Changing a minibinder against an Acidihalobacter FeoA-like protein

The target was a FeoA-like domain-containing protein from Acidihalobacter, part of a family associated with ferrous iron transport.

Target sequence: MSAGAARETRDSSGSSEGEFPLMLAVVGERVRVVACNGGEAMVKRLAAMGLGLGSELQLVQREGAAGAVVMQGASRMAIGLGLLHRIRVEKV

Its site centered on a β-strand running from S75 to G80. Beside the strand lay nonpolar M49 and L51, positively charged R45 and R86, and a stretch of small residues, A66, G67 and A68.

Starting minibinder, 86 residues: PSEEEREKVEKLLNRLLSEDFREELKKMSPEERRKVLKEAFERLEELAKKLGIPFKFVYDEEEDGGDFRENPFLFRAMRESLMENQ

The predicted pose of the binder on its target:
């Protein structure tokens, strides 16, 4: 019975393997913000704009590499390229 | 949501997407450009809220600010998004 050993595979670095830049999300994918590159100051800026840690988003539109539109609840957000590569997410 | 409010949003977006506005941005200092763009985003967000379609712009002023002179993605994305939400 190996259910406990295979459960979630929650080694010390599980979240780092499961997280990726928002820029790599696919249209229709639901994700959660788990980190951002740029330190605590960037995290606070993103939170003030509505993209704090723990935010759940669905990617609804991409315009090539220039940016993306996401849904957060009933709100839409157009996110510029400069932040798409800094916002790190995980699939939900 | 009135037709007049939709026309205000579309008219503002078309002006912000125009070549004239892009040329004006190129002439501005980085500080002037940042202020003008911030005011434009805030007005668009306010108008969208009045339409009952909440919309936000999220961008890095340092990395994305220069791109608005050549890449008006954020304004175009809003226009396309509002057309689908009729």
């Amino acid at each position: 019975m190996s259910a406990g050993a295979a459960r979630e595979t929650r080694d010390s670095s599980g979240s780092s393997e499961g997280e990726f830049p928002l820029m790599l999300a696919v249209v229709g994918e639901r994700v959660r913000v788990v980190a951002c590159n740029g330190g605590e100051a960037m995290v606070k800026r993103l939170a003030a704009m509505g993209l704090g840690l723990g935010s759940e988003l669905q990617l609804v539109q991409r315009e090539g590499a220039a940016g993306a539109v996401v849904m957060q609840g009933a709100s839409r957000m157009a996110i510029g390229l400069g932040l798409l590569h800094r916002i790190r997410v995980e699939k939900v | 949501p009135s037709e007049e409010e939709r026309e205000k949003v579309e008219k503002l977006l078309n002006r912000l997407l125009s070549e004239d506005f892009r040329e004006e941005l190129k002439k501005m200092s980085p500080e002037e450009r940042r202020k003008v763009l911030k005011e434009a985003f805030e007005r668009l967000e306010e108008l969208a809220k009045k339409l009952g379609i909440p919309f936000k712009f999220v961008y890095d002023e340092e990395e994305d600010g220069g791109d608005f002179r050549e890449n008006p993605f954020l304004f175009r994305a809003m226009r396309e998004s509002l057309m689908e939400n009729q």

The binder paired with the target strand through backbone hydrogen bonds from P54, K56 and V58. An acidic binder loop reached target R45 and R86, and the binder's fourth helix laid F73 and L74 against the site. All structures and binding outcomes here were predicted by computer, and none was measured in an experiment.

1. With D60N and S81T, the design performed about as well as the start in silico. Binder N60 still lay against target L83 but, being neutral, gave up the salt bridge to target R45. Binder T81 rested on target R76, where serine had made a hydrogen bond. Neither polar contact appeared essential, and the start remained the working design.

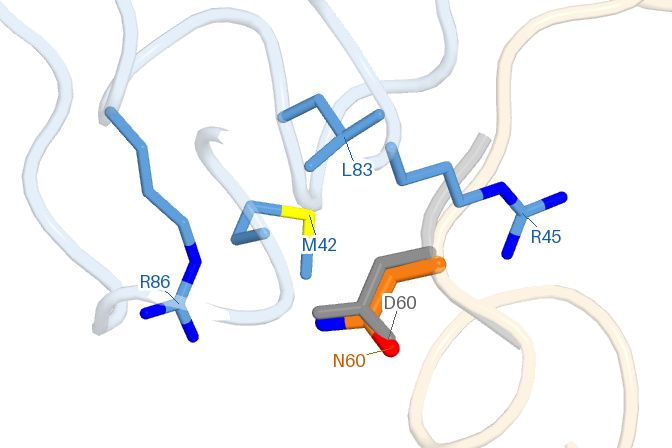
D60N, with the old side chain in gray, the new one in orange, and target M42, R45, L83 and R86 in blue. Throughout, dashed lines are the polar contacts of just the one model drawn; the description keeps to bonds found in a majority of the models.

2. The binder changes L74T and R76Y were expected to hurt greatly and were dropped. Binder L74 had covered target A78 and I79, while binder R76 had only grazed target E63. Smaller, more polar threonine may have suited that nonpolar patch poorly, but the complex could not be modelled reliably enough to tell.

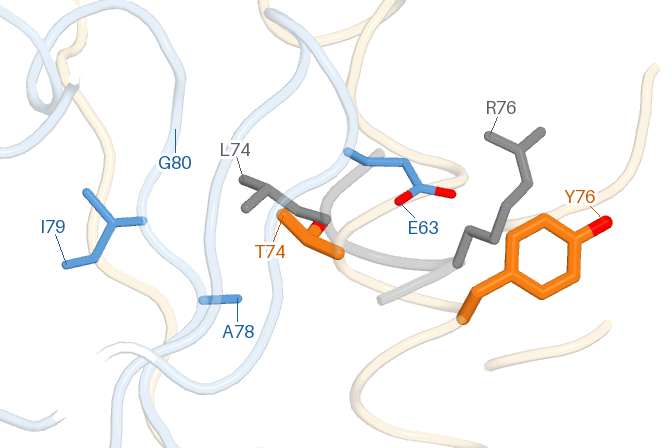
Binder L74T and R76Y, with target E63, A78, I79 and G80.

3. F73W with E80D made little predicted difference, so the working design stood. Binder F73 had contacted target E63 and A66 through A68; the larger tryptophan left A68 but reached target A78 through G80. The shorter binder D80 lost a hydrogen bond to target Q61 and stayed near the like charge of target E63. Gains and losses may have cancelled.

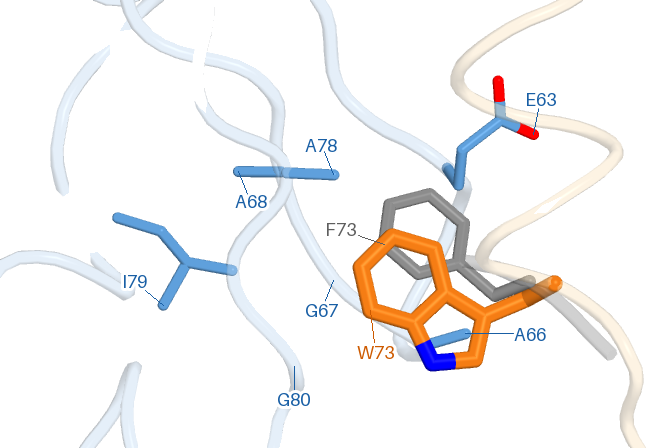
F73W, with target E63, A66 through A68, and A78 through G80.

4. Carrying V9I and P72I, the design far outperformed the start in silico and became the working design. Neither position held a steady target contact before or after. Elsewhere, binder E70 settled on target G80 and hydrogen-bonded to the backbone of target L81 and G82, while binder E63 lost its salt bridge to target R86. Proline lacks a backbone amide hydrogen and constrains a helix, so replacing it may have repositioned nearby E70, although I9 could also have improved internal packing.

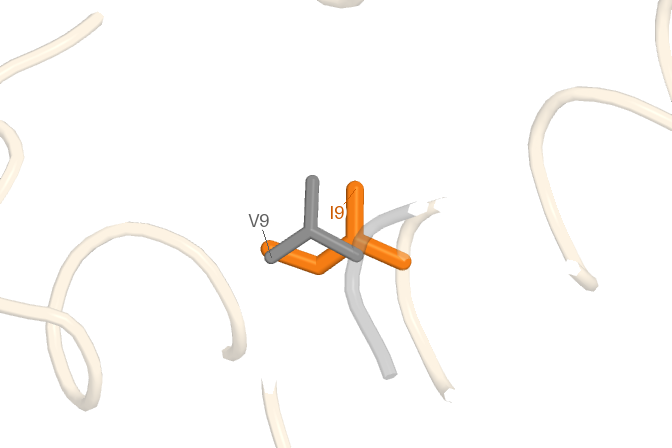
V9I, with no target residue near enough to show.

5. E61F and E84K together underperformed the working design in silico and were discarded. Binder E84 had formed a salt bridge with target R76, and lysine put a positive charge beside that arginine, a plausible source of repulsion. Binder F61 also lost the glutamate's faint contact with target R45, so either change could have contributed.

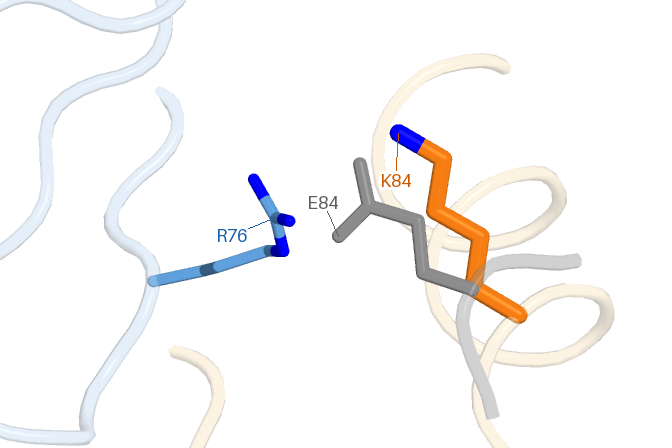
E84K, with target R76.

6. F57P plus Y59F was expected to hurt severely and was not kept. Binder F57 had only brushed target A78, as binder Y59 had target M49 and L83, and the new design yielded no trustworthy bound structure. Proline may have distorted the binder strand between K56 and V58, which both paired with the target, though the lost tyrosine hydroxyl could also have mattered.

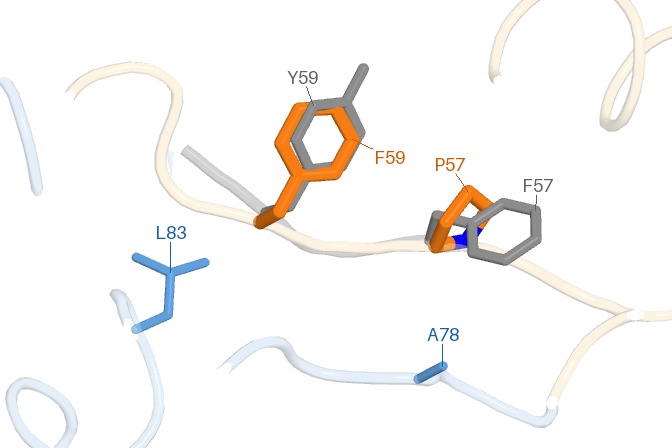
F57P and Y59F, with target A78 and L83.

7. A40R and R69E were expected to help, and both were carried forward. Binder position 40 had no lasting target contact with either side chain. Binder R69 had skimmed target A65 and A66, and E69 skimmed only A66, while binder E70 lost its hydrogen bonds to the target backbone. These contacts did not explain the gain.

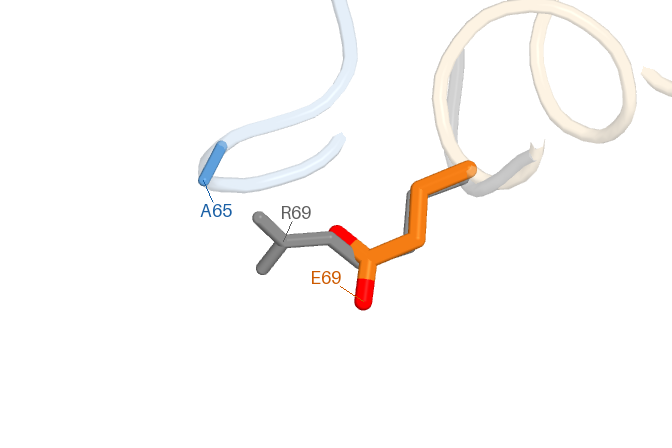
R69E, with target A65.

8. The design with F55V and F73Q underperformed in silico and was set aside. Binder F55 had lain across target R76 and A78, whereas valine scarcely reached R76. Binder Q73 kept only target A66 from the patch that the ring had covered. Losing two broad aromatic surfaces probably loosened the fit, though their separate costs were unknown.

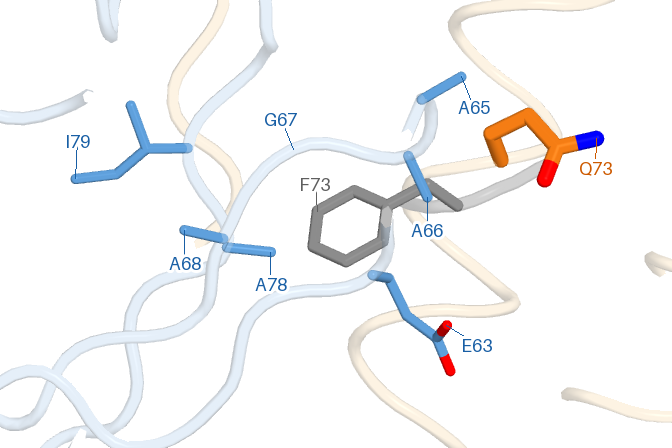
F73Q, with target E63, A65 through A68, A78 and I79.

9. With G66M and D67S, the design outperformed the working design in silico and replaced it. Neither binder loop position engaged the target steadily, before or after, so the contacts offered no explanation. Replacing flexible glycine or removing a charge may have altered the loop's preferred shape.

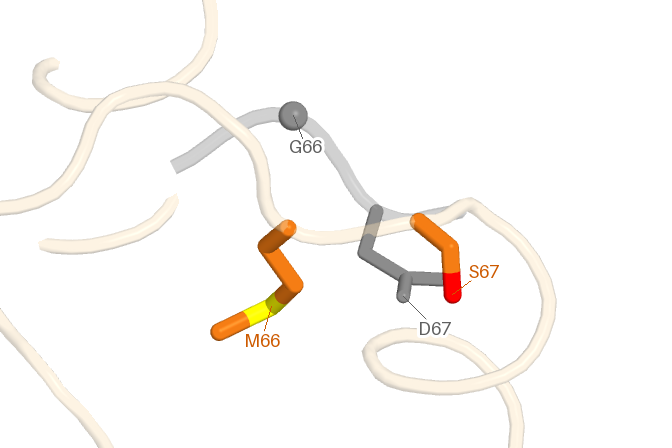
G66M and D67S, with no target residue near enough to show.

10. K8E and R22Q left predicted binding about level and were not adopted. Old and new side chains alike lacked stable target contacts, which may be why these charge changes were tolerated. Binder L74 gained a contact with target G80, to no evident benefit.

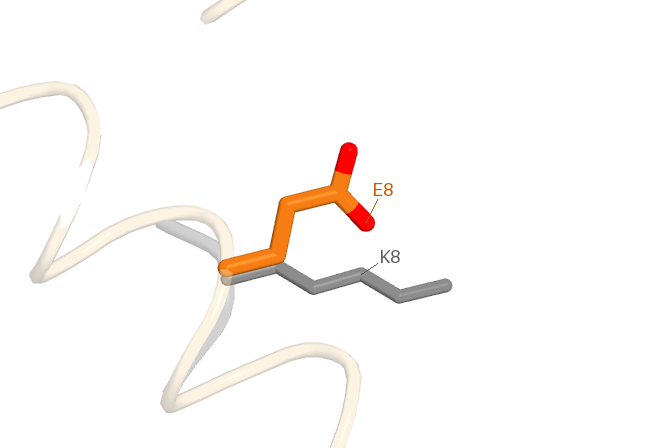
K8E, with no target residue near enough to show.

11. The binder changes F55I and E63A underperformed by a wide margin in silico and were rejected. Binder I55 held on to target R76 but lost A78, and alanine removed binder E63's marginal contact with target R86. As in design 8, a β-branched side chain seemed a poor substitute for the ring, although the loop's lost negative charge may have shared the blame.

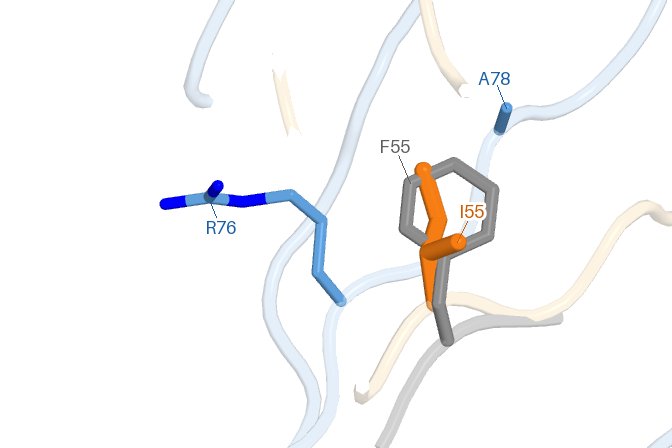
F55I, with target R76 and A78.

12. M66I combined with I72P was expected to hurt substantially, and the working design was retained. Neither position touched the target consistently in either form. However, binder E70 left target G80 and binder E84 lost its salt bridge to target R76, even as binder E63 regained its bridge to target R86. This partial reversal of design 4 suggested that proline affected how the helix sat, but M66I could not be ruled out.

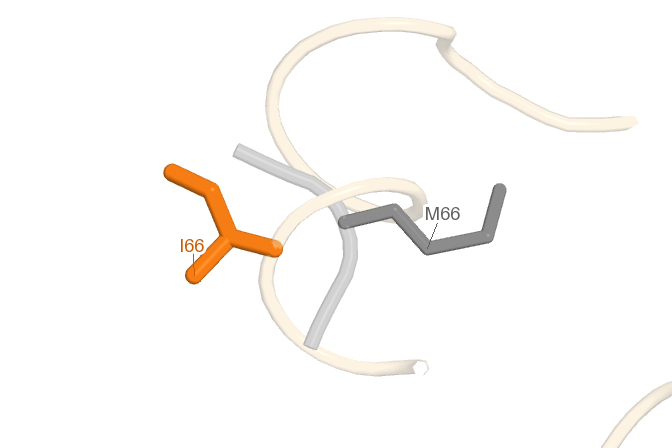
M66I, with no target residue near enough to show.

13. Bearing F57Y and E61K, the design underperformed badly in silico and was abandoned. Binder F57 had made only glancing contact with target M49 and A78, as had binder E61 with target R45, and no dependable model of the new complex emerged. A hydroxyl near nonpolar residues and a lysine near an arginine were both possible causes.

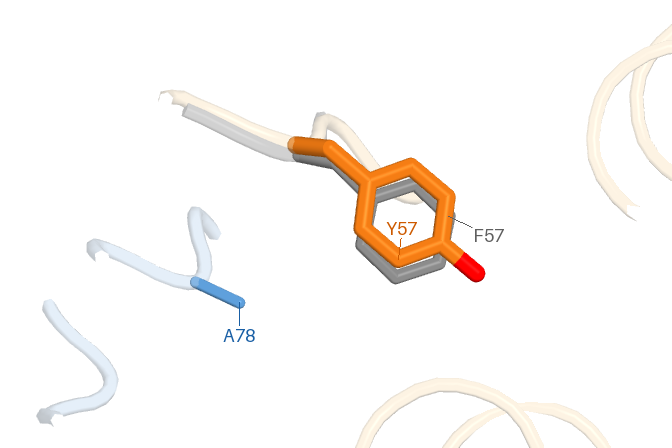
F57Y, with target A78.

14. F73W and A77G were expected to hurt considerably and went no further. Binder F73 had spanned target E63 and A66 through V69, but tryptophan kept only A66. Binder position 77 traded light contact with target V69 and A78 for light contact with Q61 and V69. Because tryptophan had been tolerated in design 3, helix destabilization by glycine was a reasonable suspect, though the surrounding sequence also differed.

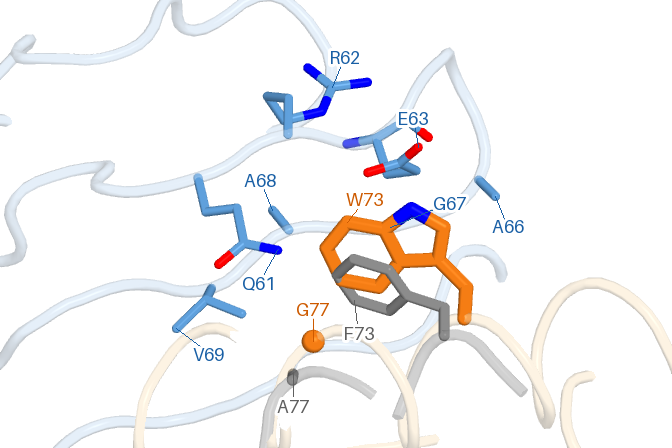
F73W and A77G, with target Q61 through E63 and A66 through V69.

15. The pair E61M and E62V underperformed in silico and was left out. Both binder glutamates had lightly touched target R45, and neither nonpolar replacement held a steady contact. Binder D60 gained a salt bridge to target R86, but the loop's reduced negative charge may have lessened its overall attraction to this basic patch.

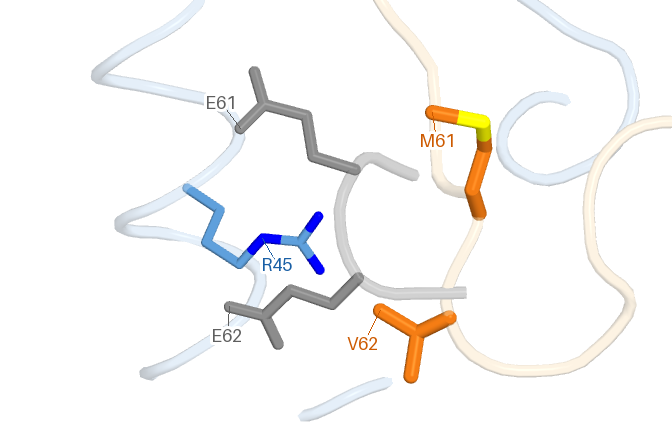
E61M and E62V, with target R45 and the old binder overlaid on the new pose.

16. V58L with E80R was expected to hurt, so the working design stayed. Binder L58 preserved valine's contacts with target M49, L51, M77 and I79 and its backbone hydrogen bonds to target A78 and G80. Binder R80 leaned on target Q61, which glutamate had hardly reached. The contacts left the decline unexplained.

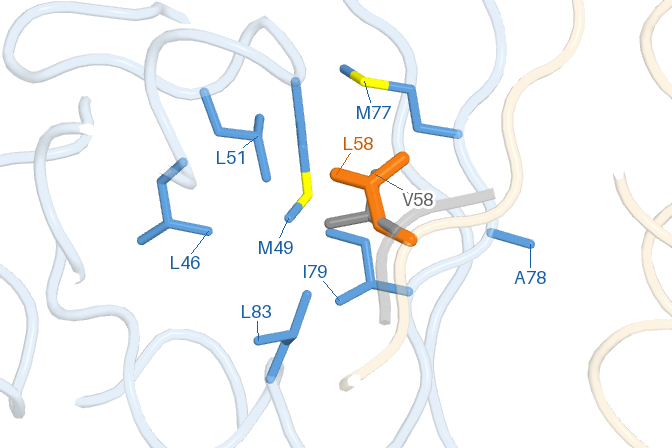
V58L, with target L46, M49, L51, M77, A78, I79 and L83.

The best overall was design 9, which carried V9I, A40R, G66M, D67S, R69E and P72I and far outperformed the start in silico.

Final sequence: PSEEEREKIEKLLNRLLSEDFREELKKMSPEERRKVLKERFERLEELAKKLGIPFKFVYDEEEDGMSFEENIFLFRAMRESLMENQ

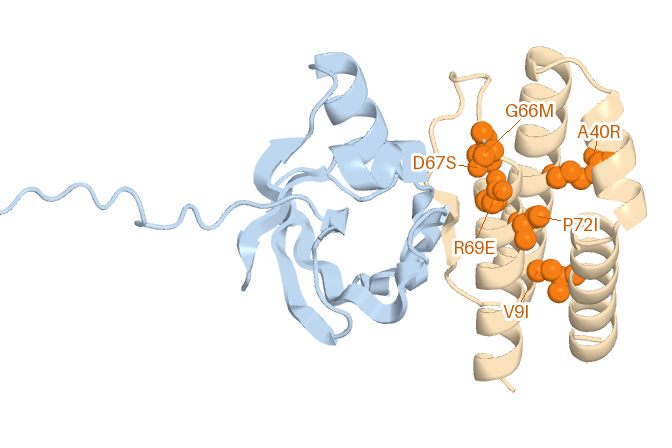
The final complex, with the target in pale blue, the binder in pale orange, and side chains that differ from the start as orange spheres.

For this target, the predictions favored a binder whose P54, K56 and V58 backbones paired with target R76, A78 and G80. In the confidently modelled final interface, the compact nonpolar side chain of binder V58 met target M49, L51, M77 and I79. Around it, the favored binder side chains were an aromatic ring at 55 over target R76 and A78, another at 73 over target A66 through V69, and leucine at 74 against target A78 and I79. Acidic residues completed the interface: binder D60 paired with target R45, though it appeared replaceable, binder E84 paired with target R76, and binder E70 again hydrogen-bonded to the backbone of target L81.

The predictions disfavored designs with proline at binder position 57 or 72, glycine at 77, smaller side chains at 55, 73 or 74, or nonpolar or positive replacements for the glutamates at 61 through 63, 80 and 84. Since changes always came in pairs, each of these preferences remained an inference. Every predicted gain came from positions with little or no target contact, which favored preserving the contacting side chains while varying the scaffold that held them.